# Reading a minibinder interface through its mutations

The target is a DUF3467 domain-containing protein from Acidobacteriota, possibly a single domain of it: MDPVSDSDNLARVRAHLQLYDHPLLAFSAQENNGAIEVLIDLKNSTVPVHTYRFQIHPRDLENPQFAWNLQRQIYDALHDYFVEMFTRTPQDRKVPRSSGPGTED

The starting design is an 86-residue minibinder: SPSVEELELPGLGGPFVFELTDGDTVILRFKGDREKFERMSKEEQLKVFLRMLERALKRVKSPKAKFVVSIHIRIAEFALELKRRQ

Co-folded model of the target and the binder:
Amino acid sequence: MDPVSDSDNLARVRAHLQLYDHPLLAFSAQENNGAIEVLIDLKNSTVPVHTYRFQIHPRDLENPQFAWNLQRQIYDALHDYFVEMFTRTPQDRKVPRSSGPGTED
Amino acid sequence: SPSVEELELPGLGGPFVFELTDGDTVILRFKGDREKFERMSKEEQLKVFLRMLERALKRVKSPKAKFVVSIHIRIAEFALELKRRQ
């Protein structure tokens, strides 16, 4: 018997994400073992852009600043995407990263 | 292979190479000072990326490369817009 609050929390996160209507980016959420995973994808799948993801814990929704915190997390995820993409050297690509946002290989 | 356009980071000249790729294909290389870049704020870093991408858009030739660069420009602009809202 799982609490109804899990599906309610997912719906609440999705409602917030609807405010991020962008012509190129898709924002979605899914349950991930007691947390909510937010995904940022490129709408055009012909470009191999890395899917960015981060976790929201249900208790985060109780924070009155959740909307601002979500915006900050999206901003941080997009920033980290650019830093990761642009700071990898050819030498770095030869050595698998031990703890990147994505899996090497 | 070696015909990839190289650009210097504005005000951040140095030997460290940054690459924008599309799969295994390198689209652009940028040169800069990694230490100076890493000391910048997130907002400053995004502005540098945006400026570099805008310059790159004028240089890349293939339609696919233009599309990839233009998508990244729009993503960087969106990120900066989110920052302005804070």

The site included a helical stretch of the target from Gln71 to Met85, the loop following it, and residues around Leu25 and Val47. The binder faced it mainly with its second strand and its second and third helices. All structures and outcomes here are computational predictions, untested by experiment.

## Trial 1: F16N and E19Y

In the binder's second strand, Phe16 touched target Thr87, while Glu19 met Pro90 and formed a salt bridge with Arg93. The variant was predicted to reduce affinity and was dropped. Asn16 found no lasting partner and Tyr19 only grazed target Met85, so lost packing, lost charge pairing or both may have been responsible.

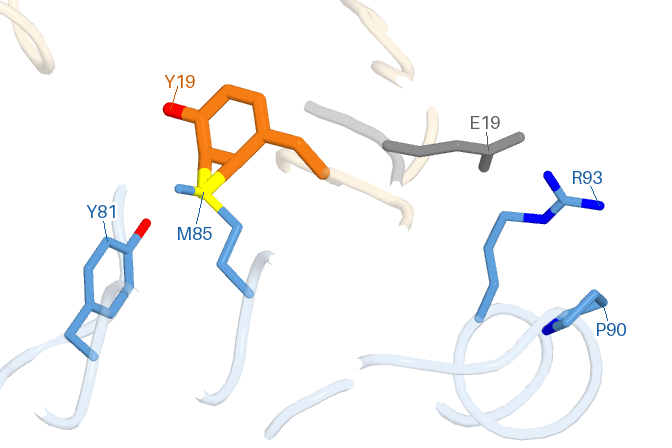
E19Y near target Met85, Pro90 and Arg93, with the old side chain gray, the new one orange and target residues blue. Each close-up shows one of several predicted models, with close polar atoms joined by dashes; the text goes by what most predictions agree on, which may be fewer bonds.

## Trial 2: F49Y and F78I

Binder Phe49, in the second helix, lay against target Phe82, Val83 and Phe86. Binder Phe78, in the third, met His22, Leu25, Phe27 and Leu78. With these mutations, the modelled association deteriorated sharply. No reliable pose emerged. Tyrosine may have brought a hydroxyl into nonpolar surroundings, or isoleucine may have covered too little surface.

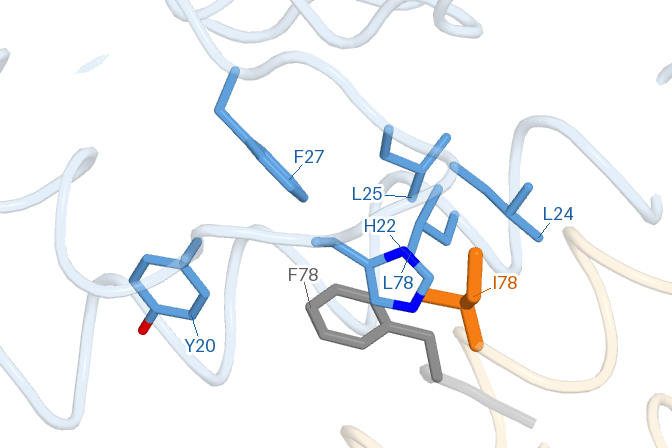
F78I among target His22, Leu25, Phe27 and Leu78.

## Trial 3: L20Y and A76S

The binder's strand residue Leu20 touched target Met85 and Phe86, and its third-helix Ala76 touched Phe82. The prediction was a severe impairment, and the binder could not be placed confidently. Both mutations added hydroxyls beside hydrophobic partners, where shedding water is costly.

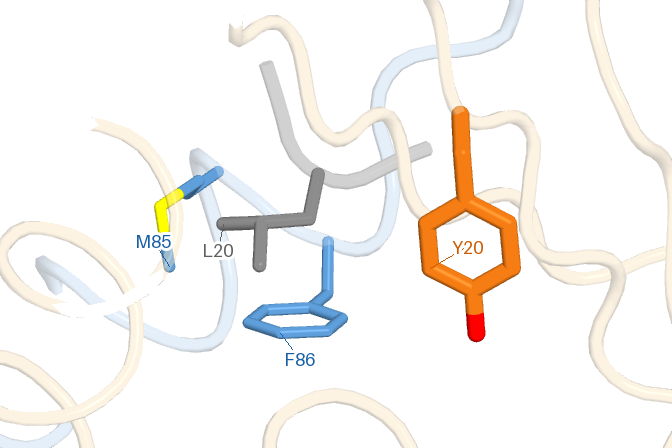
L20Y beside target Met85 and Phe86, with the variant laid onto the earlier pose.

## Trial 4: T21E and F49L

Binder Thr21, in a loop, brushed target Arg93, while Phe49 spanned Phe82, Val83 and Phe86. The variant was predicted to bind far less favorably than the best design so far. The pose shifted: Glu21 met target Thr46, Leu49 kept only Phe82, and the binder's Glu19 salt bridge broke. Reduced coverage at position 49 could have contributed, though neither mutation was isolated.

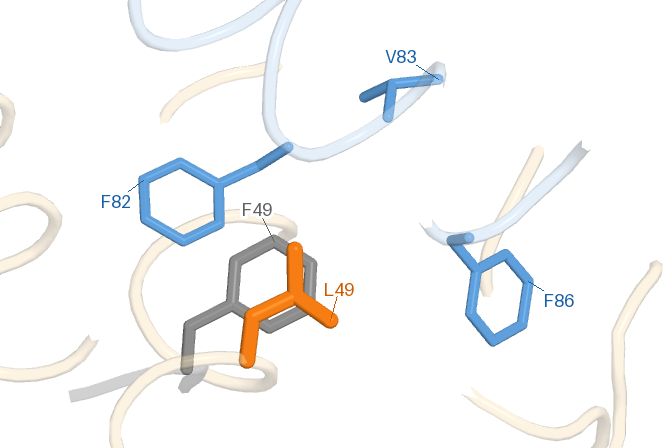
F49L against target Phe82, Val83 and Phe86.

## Trial 5: A76V

Binder Ala76 offered only a methyl group to target Phe82. Valine was predicted to be affinity-neutral and was not adopted. It kept that contact, while binder Leu46 lost Phe82 and binder Gln86 reached target Trp68. The position apparently had room for a slightly larger nonpolar group.

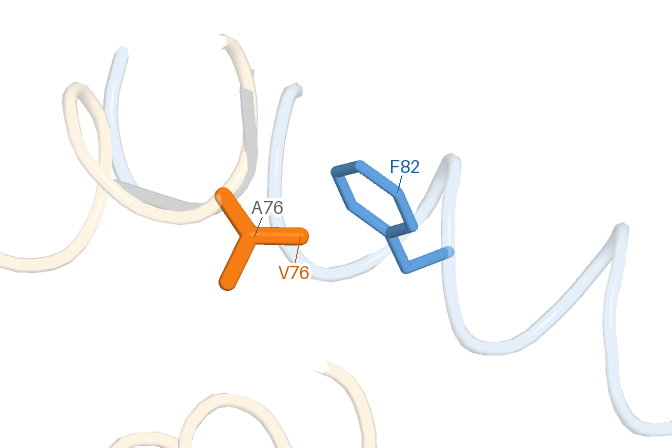
A76V beside target Phe82.

## Trial 6: Q45L and L82S

Gln45, in the binder's second helix, hydrogen-bonded to target His79. Leu82, in its third, nestled among target Tyr20, Gln71, Ile74 and Tyr75. With these mutations, the computed association fell off steeply, leaving no trustworthy pose. Leucine's side chain cannot hydrogen-bond and serine fills little space, so either could have hurt.

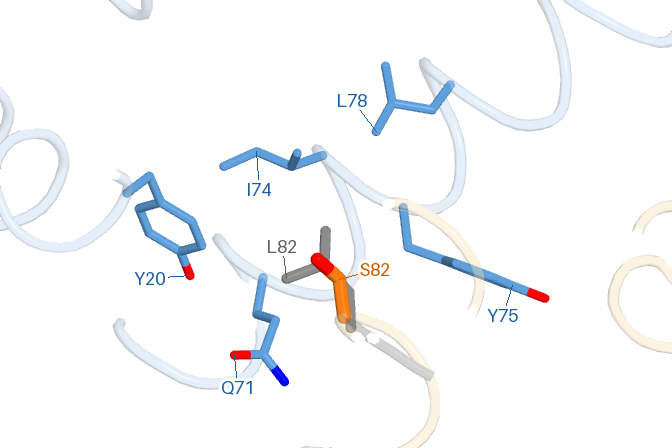
L82S among target Tyr20, Gln71, Ile74 and Tyr75, with the variant laid onto the earlier pose.

## Trial 7: F67N and A76V

In the binder's third helix, Phe67 rested against target Asn44 and Val47, and Ala76 against Phe82. The prediction was an improvement, and this became the best design so far. Val76 kept its partner, while Asn67 only skimmed target Thr46. Since A76V alone was neutral, F67N probably drove the gain, alone or with the valine. A polar group may suit this loop better, but the contacts offered no clear explanation.

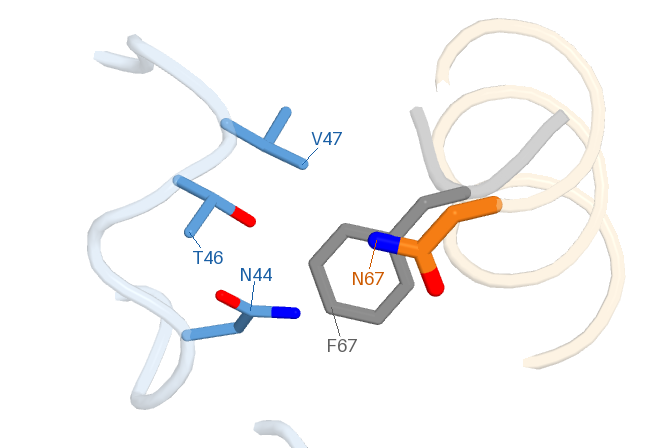
F67N near target Asn44, Thr46 and Val47.

## Trial 8: F49V

Binder Phe49 still covered target Phe82, Val83 and Phe86. The valine variant was predicted to bind less favorably than the best design so far. Val49 reached both phenylalanines but missed Val83, and binder Leu53 lost Phe86. This single mutation suggested that the patch needs size as well as hydrophobicity.

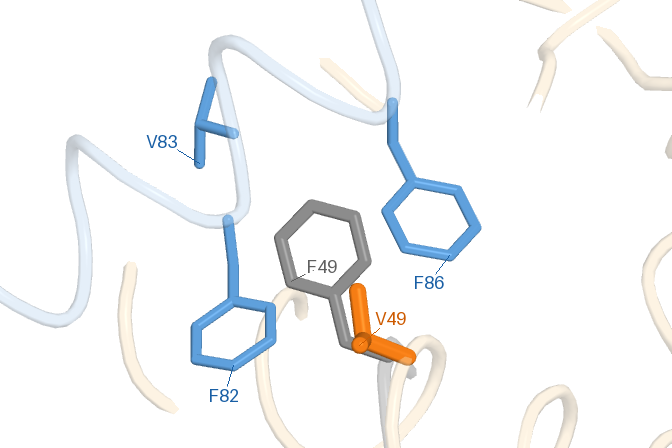
F49V against target Phe82, Val83 and Phe86.

## Trial 9: F49A and I75S

Binder Phe49 and third-helix Ile75 both touched target Phe82, with Ile75 also reaching Leu25. The pair was predicted to reduce affinity greatly, and no dependable pose remained. Shrinking both side chains probably hollowed out the packing around target Phe82.

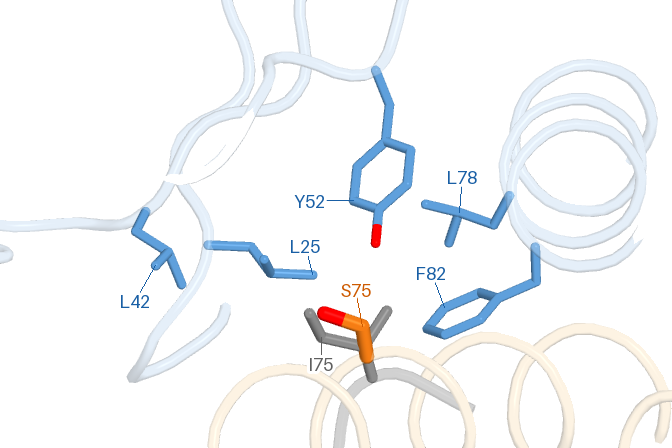
I75S among target Leu25, Leu42, Leu78 and Phe82.

## Trial 10: F78L and K83L

Binder Phe78 occupied the pocket formed by target His22, Leu25, Phe27 and Leu78, while Lys83, further along the helix, lay against Tyr75. With these mutations, the modelled association deteriorated badly, and the binder's position became uncertain. Leucine may have underfilled the pocket, though losing the long, charged lysine could also have mattered.

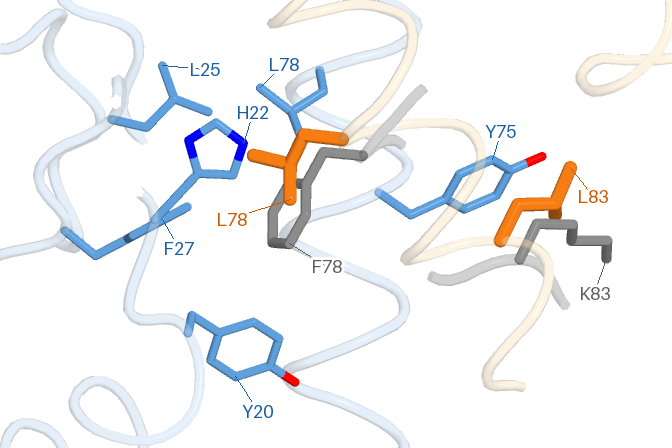
F78L and K83L near target His22, Leu25, Phe27, Tyr75 and Leu78.

## Trial 11: L46T and H72E

Leu46, in the binder's second helix, touched target Tyr75 and His79. His72, in its third, hydrogen-bonded to target Tyr81 and also lay against Phe82. The prediction was a major impairment. Thr46 moved to target Phe82 and Glu72 to Met85, abandoning the former partners. Lost packing, a lost hydrogen bond and a charge in nonpolar surroundings were all plausible causes.

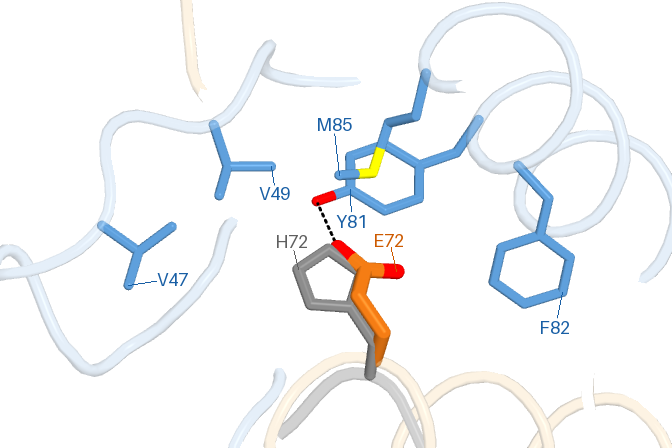
H72E near target Tyr81, Phe82 and Met85.

## Trial 12: I71Y and L82K

In the binder's third helix, Ile71 had started out against target Leu42 and Val47, and Leu82 among Tyr20, Gln71, Ile74 and Tyr75. The variant was computed to bind much less favorably than the best design so far and had no convincing pose. Tyrosine may have crowded its neighbors, or lysine may have forced a charge into a largely hydrophobic recess.

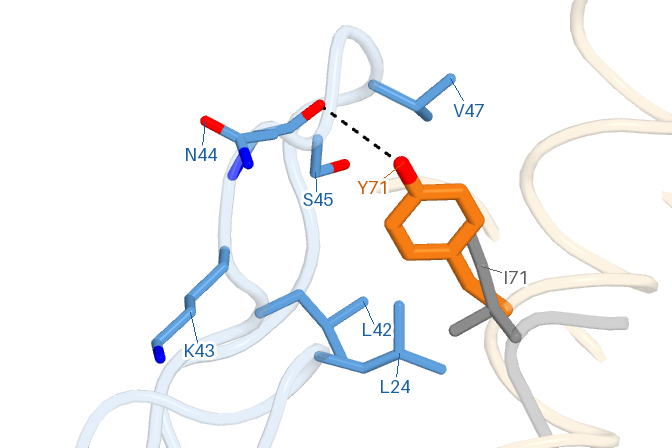
I71Y near target Leu42, Asn44 and Val47.

## Trial 13: F78H

Binder Phe78 reached target His22, Leu25, Phe27 and Leu78. Histidine alone was predicted to reduce affinity sharply. It kept His22 and Leu25 but lost Phe27 and Leu78. An aromatic ring was apparently not enough, since this smaller, more polar one left hydrophobic parts of the pocket uncovered.

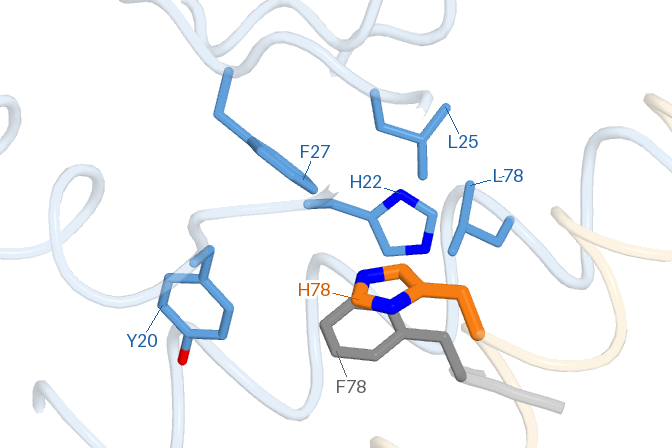
F78H among target His22, Leu25, Phe27 and Leu78.

## Trial 14: F78Y and L82F

Binder Phe78 sat by target Leu25 and Phe27, and binder Leu82, one turn later, by Ile74 and Tyr75. With both enlarged, the computed association worsened greatly. Tyr78 lost target Phe27, the binder's Phe82 added Leu78, and binder Glu43 lost its hydrogen bond to Tyr75. The extra bulk may have disturbed a close fit, so reaching another residue was no guarantee of a gain.

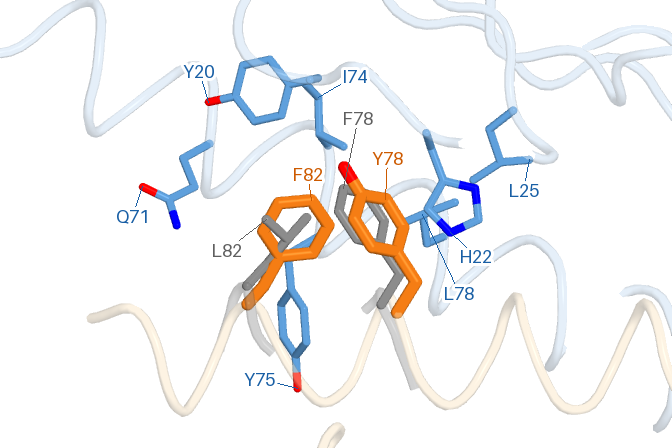
L82F and F78Y near target Tyr20, His22, Leu25, Ile74, Tyr75 and Leu78.

## Trial 15: P15V

Pro15, in the binder's second strand, had no lasting contact with the target. The prediction for valine was an improvement, making this the best design so far. Val15 formed a backbone-to-backbone hydrogen bond with target Thr87 and touched Thr89 and Pro90. The pose shifted, bringing binder Phe16 onto target Met85 and Phe86, and Phe18 onto Met85. Proline lacks a backbone NH and restricts the chain, so strand-favoring valine probably let this segment pair with the target loop.

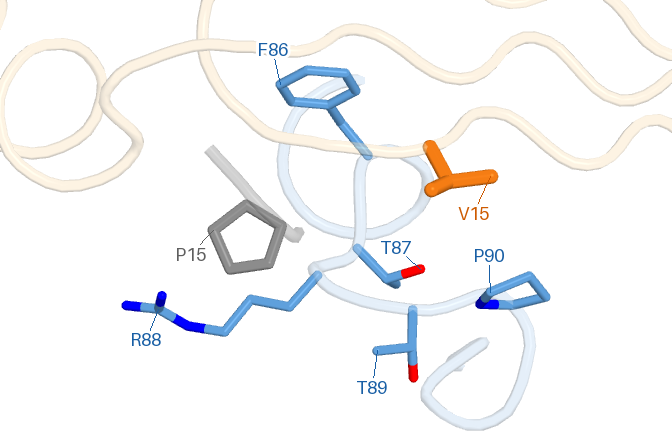
P15V beside target Thr87, Thr89 and Pro90, with the old binder laid onto the new pose.

## Trial 16: L20H and L53I

Binder Leu20 now only brushed target Thr46 and Pro48, and second-helix Leu53 grazed Phe82. The variant was predicted to bind far less favorably than the best design so far. Ile53 reached target Phe86, but His20 had no stable partner. Binder Val15 lost its backbone hydrogen bond, and Phe16 and Phe18 left target Met85. These peripheral residues may have helped hold the strand in place.

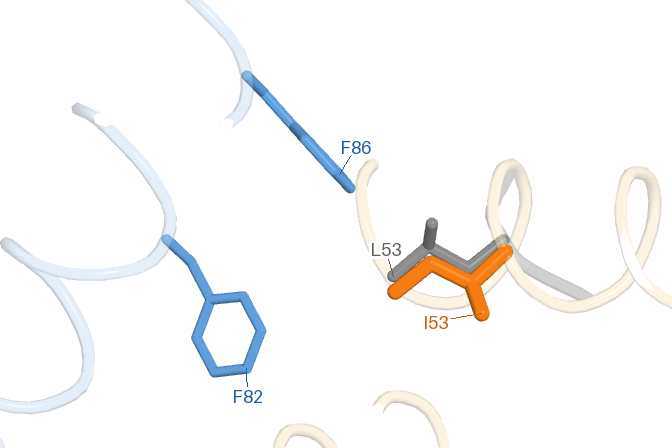
L53I near target Phe82 and Phe86.

## Trial 17: R34V

Arg34, in the binder's first helix, hydrogen-bonded to the backbone of target Phe86 and touched both that residue and the like-charged Arg88. Valine was predicted to be affinity-neutral and was not kept. It touched target Arg88 and Gln91, while binder Phe30 lost Phe86. Relief from repulsion may have offset the lost hydrogen bond and packing.

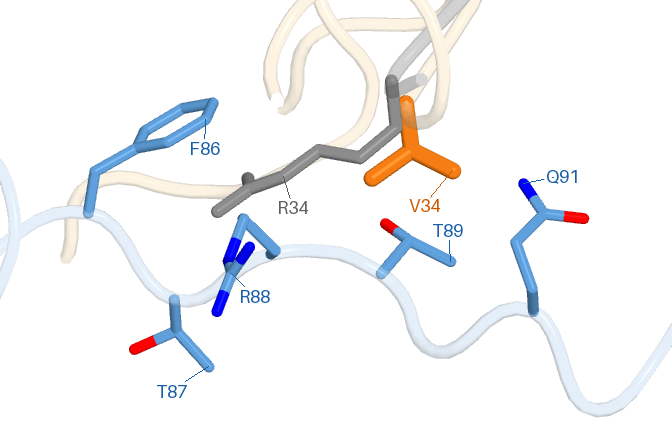
R34V near target Phe86, Arg88 and Gln91.

## The resulting design

The best design overall came from trial 15 and carried P15V, F67N and A76V: SPSVEELELPGLGGVFVFELTDGDTVILRFKGDREKFERMSKEEQLKVFLRMLERALKRVKSPKAKNVVSIHIRIVEFALELKRRQ

It was predicted to bind far better than the starting design, with a confidently modelled interface in which binder Asn67 hydrogen-bonded to target Thr46.

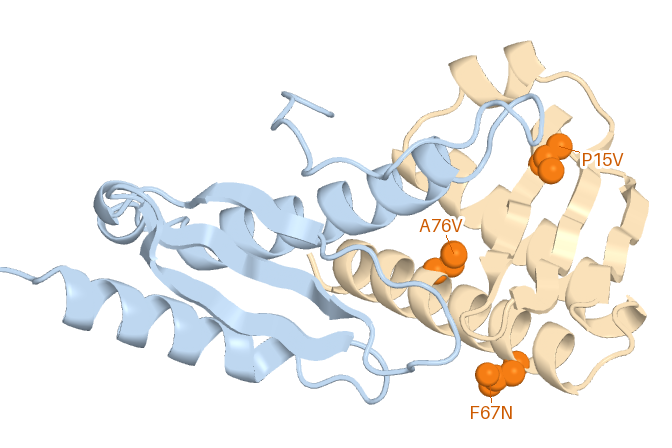
The final complex, with the target pale blue, the binder pale orange and side chains differing from the start as orange spheres.

## What this target wants from a binder

The predictions favored large nonpolar side chains at two binder positions: Phe49 across target Phe82, Val83 and Phe86, and Phe78 in the pocket of His22, Leu25, Phe27 and Leu78. Every variant that changed either fared worse, including single mutations at each.

They also favored keeping the binder's hydrophobic Leu20, Leu46, Leu53, Ile71, Ile75 and Leu82, and its polar links from Glu19 to target Arg93, Gln45 to His79 and His72 to Tyr81. That evidence was weaker, because these residues changed only in pairs.

The predicted gains came at the edges, with valine at binder position 15 pairing with the backbone of target Thr87, and asparagine at 67 beside Thr46. Position 76 accepted alanine or valine, and position 34 arginine or valine. Overall, the predictions favored avoiding proline at 15 and avoiding smaller, more polar or charged replacements in the hydrophobic center of the interface.